Substitutions in a minibinder against ribosomal protein bL12

The target was large ribosomal subunit protein bL12 from Protochlamydia amoebophila.

Target sequence: MSKKKTEELVDALSELTVLEMAELKTLLEDKWGVKAAAPVAVAAPAAGAPAAAVVESTDFQVTLTEAPADKKIGIIKVVREITGLGLKEAKDLVEAAPKELKPTAPKAEAEDIKKKIETAGGKVTLKGL

Starting binder: SPSEEEDYREMFIVIISEYLDSIKRIIKELKGSPEFRKAIRRADARFIRDLKALLKEIEKAQQ

Computed backbone of the complex, before any changes:
Amino acid sequence: MSKKKTEELVDALSELTVLEMAELKTLLEDKWGVKAAAPVAVAAPAAGAPAAAVVESTDFQVTLTEAPADKKIGIIKVVREITGLGLKEAKDLVEAAPKELKPTAPKAEAEDIKKKIETAGGKVTLKGL
Amino acid sequence: SPSEEEDYREMFIVIISEYLDSIKRIIKELKGSPEFRKAIRRADARFIRDLKALLKEIEKAQQ
Repeated sequence: MSKKKTEELVDALSELTVLEMAELKTLLEDKWGVKAAAPVAVAAPAAGAPAAAVVESTDFQVTLTEAPADKKIGIIKVVREITGLGLKEAKDLVEAAPKELKPTAPKAEAEDIKKKIETAGGKVTLKGL
Repeated sequence: SPSEEEDYREMFIVIISEYLDSIKRIIKELKGSPEFRKAIRRADARFIRDLKALLKEIEKAQQ
């Protein structure tokens, strides 16, 4: 029953319009007391990172040092984007903060990661290698 | 357990939030282009895939 019920739920969700989906998100957030990150992450619509070529200067270790509970959803989204982790793995990483996000990254990438996490409400520490 | 239920609820909200972000981005960047419908279909497929994966994890945890 639960498998068929869950599959039916997926089908029903697939039929919702974008407006209905946005309303559903708000209703669920209210019902469950959970908030997704603010849309502040749209501050950089540069979508495709033309990735500044950090020319070999120094590599940095990137550590997520703080992830406030009220910003956790937004930080998880950014961590998934950065690391490619599955949803549960990214959630576990964020909850385990302070936690290493990347053992090494070029300066430009490390700074971009820091900016994204801080925009989502978290804190990142960069350590030069 | 109550802690696991909160975790799954948060993960469900993340999936919805990522989908809505993707749709907003696609509308802003690709509306009117030939890639628009393909991008929407890919966002829909990812949403369904992530949702099914989450529901399977919930079922395993209940065993």

All structures and binding effects described here were predicted, and none was measured.

Round 1. The likely effect of D21->Y + I48->L was much weaker binding. Binder D21, on helix 1, had formed a salt bridge with target K77, while I48, on helix 2, lay against target V10 and S14. The variant could not be placed reliably. Losing the charge or reshaping the hydrophobic contact could have been responsible, and the starting binder remained the parent sequence.

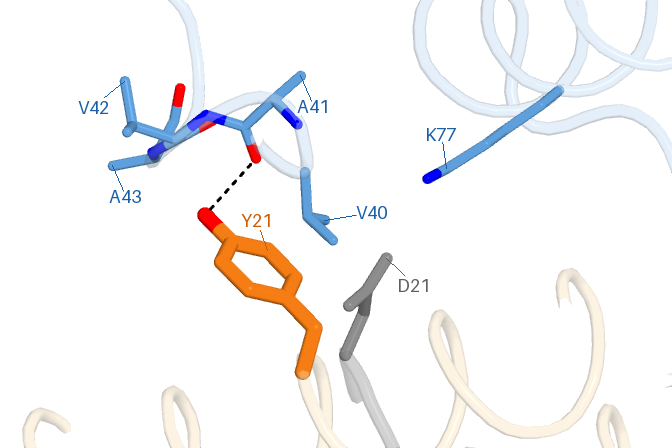
D21->Y, with the old side chain in gray, the new one in orange, and target K77 and V40 to A43 in blue. Throughout, dashed lines are the polar contacts of just the one model drawn; the text follows the consensus of the predictions, so the two can differ.

Round 2. The predicted effect of V14->S + A53->V + E59->R on affinity was beneficial. Binder position 14 traded hydrophobic contacts with target I73, I76 and L87 for a hydrogen bond to target R80. Where A53 had no consistent partner, the larger valine reached target L87 and K88. E59 had only grazed target K3 and T6, whereas arginine rested against the first and hydrogen-bonded to the second. The binder also shifted, moving its D7 from target K91 to I73 and G74. No substitution could be credited alone, and all three were carried forward.

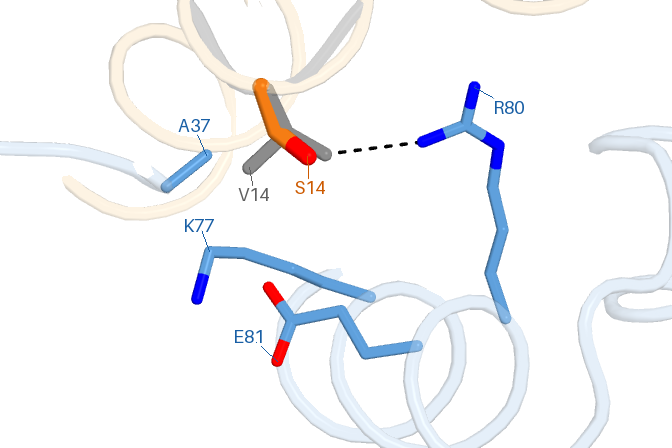
V14->S near target K77, R80 and E81, with the old binder superimposed on the new pose.

Round 3. D7->G + E18->D likely made the binder slightly tighter than the parent sequence. Glycine gave up most of D7's contact with target I73 and G74. The shorter acid at binder position 18 kept the salt bridge to target R80 and added packing against it, while binder S14 gained a hydrogen bond to target E81. A closer fit at this charged patch may have explained the gain. Both substitutions were kept.

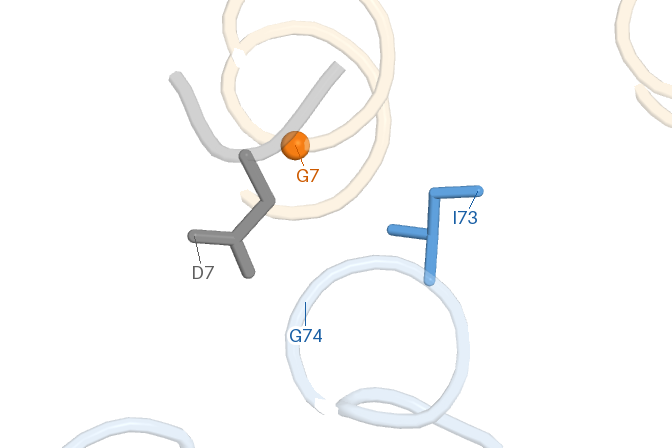
D7->G beside target I73 and G74.

Round 4. Relative to the parent sequence, Y8->F + I13->V left the modelled association about the same. Binder F8 met target I73 as tyrosine had, suggesting that the hydroxyl mattered little. The smaller V13 retained target E29 and W32 but exchanged target K25 and L28 for V34 and A36. Among other changes, binder S3 gained a hydrogen bond to the backbone of target D70, and binder E57 lost its salt bridge to target K91. Gains and losses may have cancelled, and neither substitution was adopted.

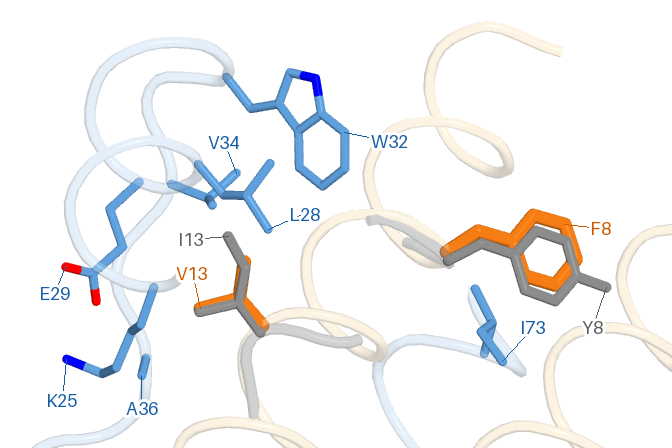
Y8->F + I13->V with target K25, L28, E29, W32, V34, A36 and I73.

Round 5. With E4->L + K31->A, the parent sequence was predicted to be slightly outperformed. Binder E4 had brushed target A69, D70 and I73, and leucine brushed only I73. Binder position 31, in the loop, had no lasting target contact before or after. Removing an acid near target D70 may have eased repulsion, but the contacts gave no clear explanation. This variant became the parent sequence.

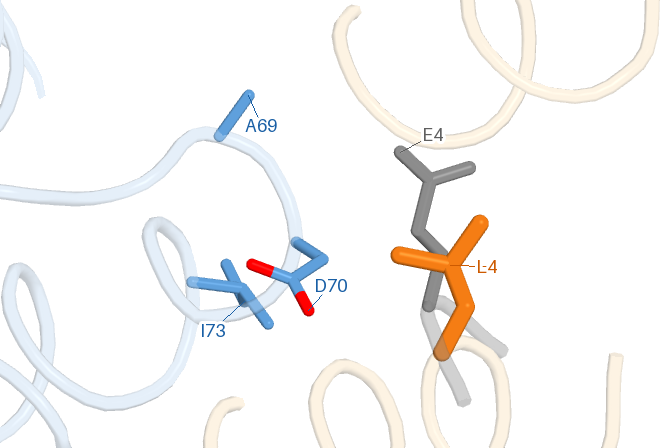
E4->L near target A69, D70 and I73.

Round 6. The expected effect of D18->E + V53->A was far weaker binding. Both restored starting residues, yet no dependable pose emerged, and the pair was dropped. Binder D18 had paired with target R80, and V53 had covered target L87 and K88. Since E18 had formed that salt bridge before round 3, losing valine's nonpolar bulk seemed the likelier cause, although it was not tested alone.

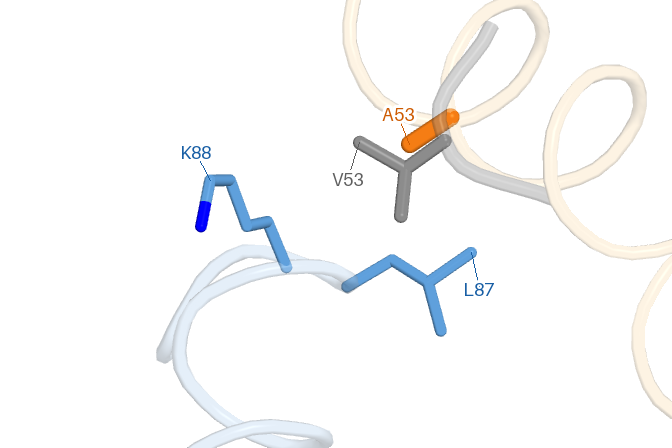
V53->A beside target L87 and K88.

Round 7. The computed effect of Y8->N + E10->K + K28->R on affinity was severely detrimental. Binder Y8 had leaned on target I73 and E10 on target V34 and K77, while binder K28 had no regular partner. The new contacts were uncertain, but asparagine removed an aromatic surface, and lysine plausibly brought a repelling charge toward target K77. The parent sequence stayed.

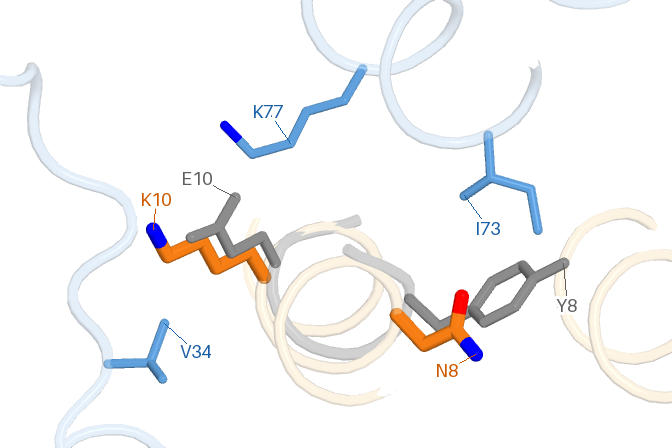
Y8->N + E10->K with target V34, I73 and K77.

Round 8. G7->I + Y8->F + L54->Q likely made a much looser binder, and the set was discarded. Binder G7 and L54 had only skimmed target I73 and L87, respectively, and the variant had no trustworthy placement. Because F8 had been tolerated in round 4, suspicion fell on crowding at position 7 or on the polar glutamine, which might have disturbed the binder's own packing.

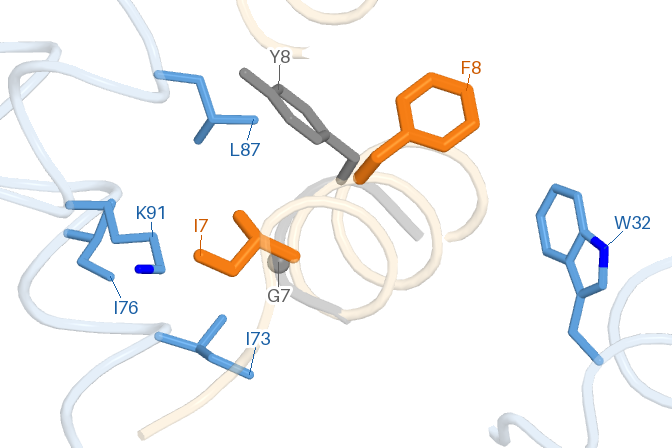
G7->I + Y8->F with target W32, I73, I76, L87 and K91, the old binder overlaid on the new pose.

Round 9. Relative to the parent sequence, G7->Y + M11->Y greatly weakened the predicted association. Binder M11 had nestled among target I73, I76, K77 and L87, one helical turn from binder G7. Two rigid rings may not have fitted where a flexible methionine and a glycine had sat, though no reliable pose was available to confirm this. Neither was kept.

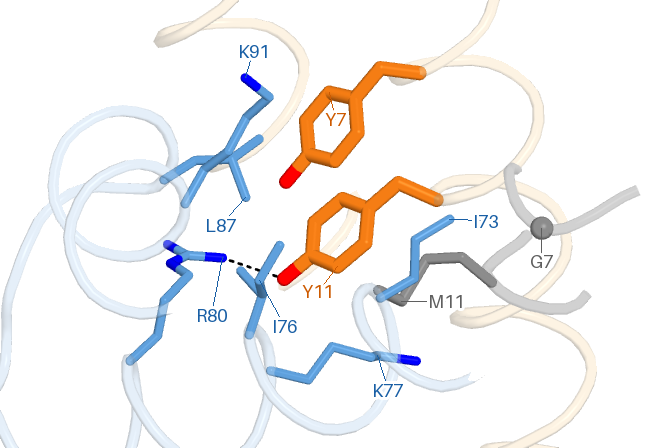
G7->Y + M11->Y among target I73, I76, K77, R80, L87 and K91.

Round 10. Against G7->A + I13->V, the parent sequence was expected to be by far the better binder, and it was retained. Binder I13 had contacted target L28, E29 and W32, and the variant's position was unresolved. V13 had been tolerated in round 4, which pointed toward the added methyl group near target I73. That earlier background was different, however, so alanine's role remained an inference.

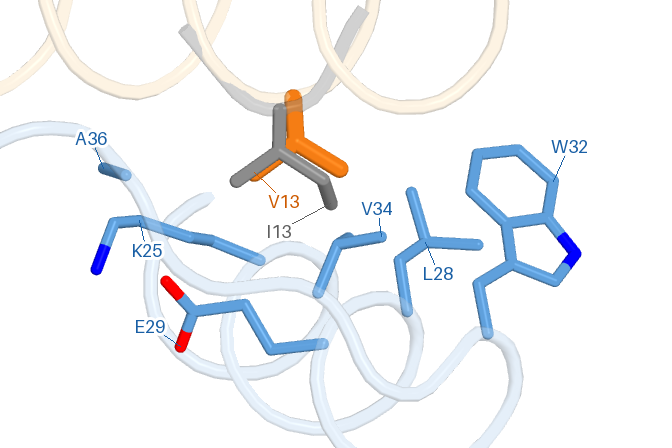
I13->V with target K25, L28, E29, W32, V34 and A36.

Round 11. The likely effect of G7->D + Y19->F was a steep loss of binding, and both were left behind. Binder G7 and Y19 had made only glancing contact with target I73 and M21, respectively, which did not explain why a well-defined pose was lost. Aspartate had occupied position 7 in the round 2 design, so glycine was not a universal requirement. Either the later substitutions had changed what fitted there, or the tyrosine hydroxyl mattered.

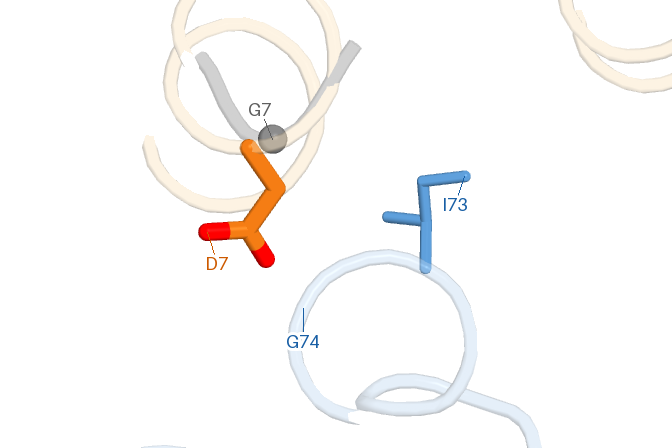
G7->D next to target I73 and G74.

Round 12. For S14->E + D50->Q, the modelled effect on affinity was strongly detrimental. Binder S14 had touched target K77 and hydrogen-bonded to target E81. Binder D50 had formed a salt bridge with target R80, lain against target G86 and L87, and hydrogen-bonded to the latter's backbone. No convincing complex resulted, perhaps because glutamate repelled target E81 or because neutral glutamine could not keep the salt bridge. The parent sequence was unchanged.

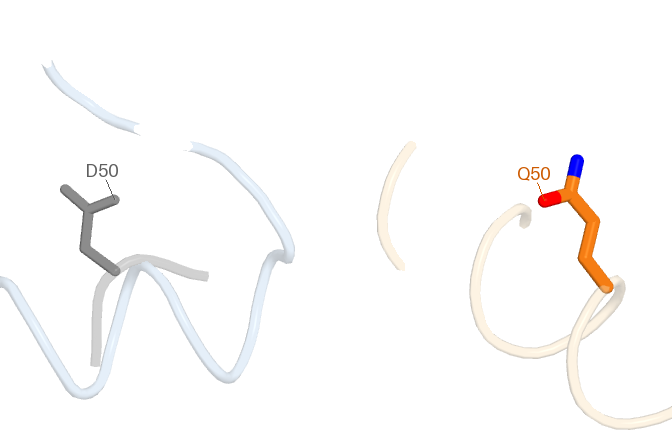
D50->Q, with the old binder superimposed on the new pose and no target residue near enough to draw.

Round 13. I13->L + S14->W + I23->F likely left the binder far looser than the parent sequence, and none was adopted. Binder I13 had sat against target L28, E29 and W32, S14 beside target K77 and E81, and I23 against target V18. The new arrangement could not be established. Tryptophan in a small polar site was the most obvious suspect, but replacing either isoleucine could also have spoiled the fit.

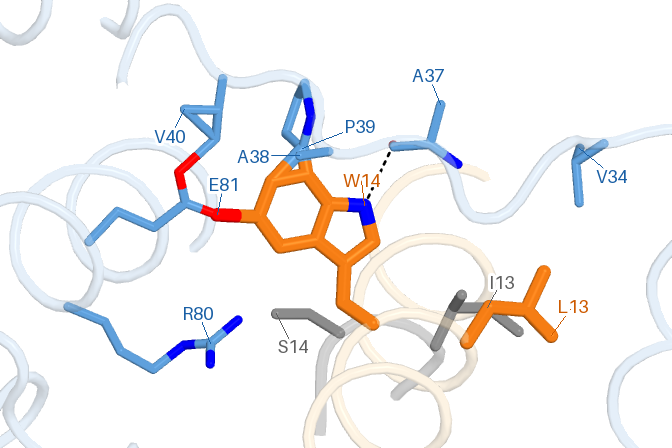
I13->L + S14->W with target V34, A37 to V40, R80 and E81.

Round 14. Against E10->Q + L54->V + E57->Y, the parent sequence was predicted to bind much better, and it stayed in place. Binder E10 had lain against target V34 and K77, E57 had formed a salt bridge with target K91, and L54 had lightly touched target L87. The variant's contacts were unclear. Removing two acids that faced lysines probably cost electrostatic attraction, and valine may also have suited the helix less well than leucine.

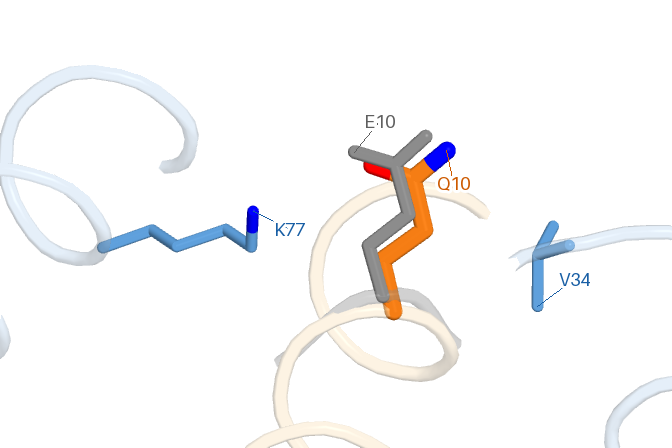
E10->Q beside target V34 and K77.

The best design overall came from round 5 and carried E4->L + D7->G + V14->S + E18->D + K31->A + A53->V + E59->R. It was predicted to bind far better than the start, with moderate confidence in its modelled interface.

Final binder: SPSLEEGYREMFISIISDYLDSIKRIIKELAGSPEFRKAIRRADARFIRDLKVLLKEIRKAQQ

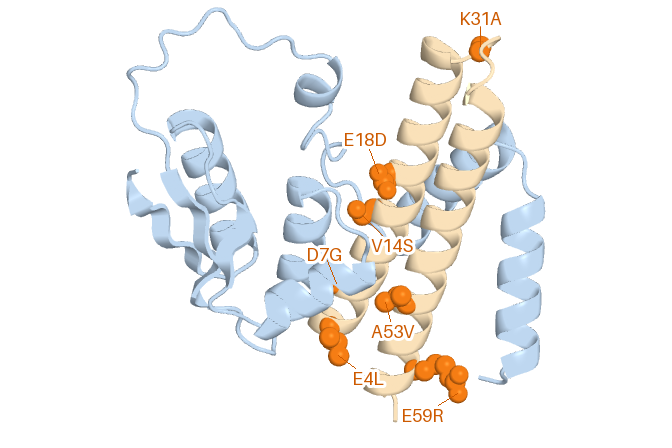
The final complex, with the target in pale blue, the binder in pale orange, and side chains that differ from the start as orange spheres.

The predictions favored a binder that covered two hydrophobic areas of the target. On one, binder F12 and I13 met target L28 and W32, binder I16, L20 and F47 gathered around target M21, and binder I48 and L51 covered target V10. On the other, the favored binder residues were an aromatic ring at 8 against target I73, a flexible methionine at 11 between target I73 and L87, and valine at 53 against target L87 and K88.

Around these areas, the models favored acids at binder positions 10, 18, 50 and 57, facing target K77, R80 and K91, together with a small hydrogen-bonding residue at 14 and, in the final background, glycine at 7. They disfavored variants that neutralized or reversed those acids, added bulk at 7, 11 or 14, or trimmed position 53. Since every round combined substitutions, each of these single-position preferences remained an inference.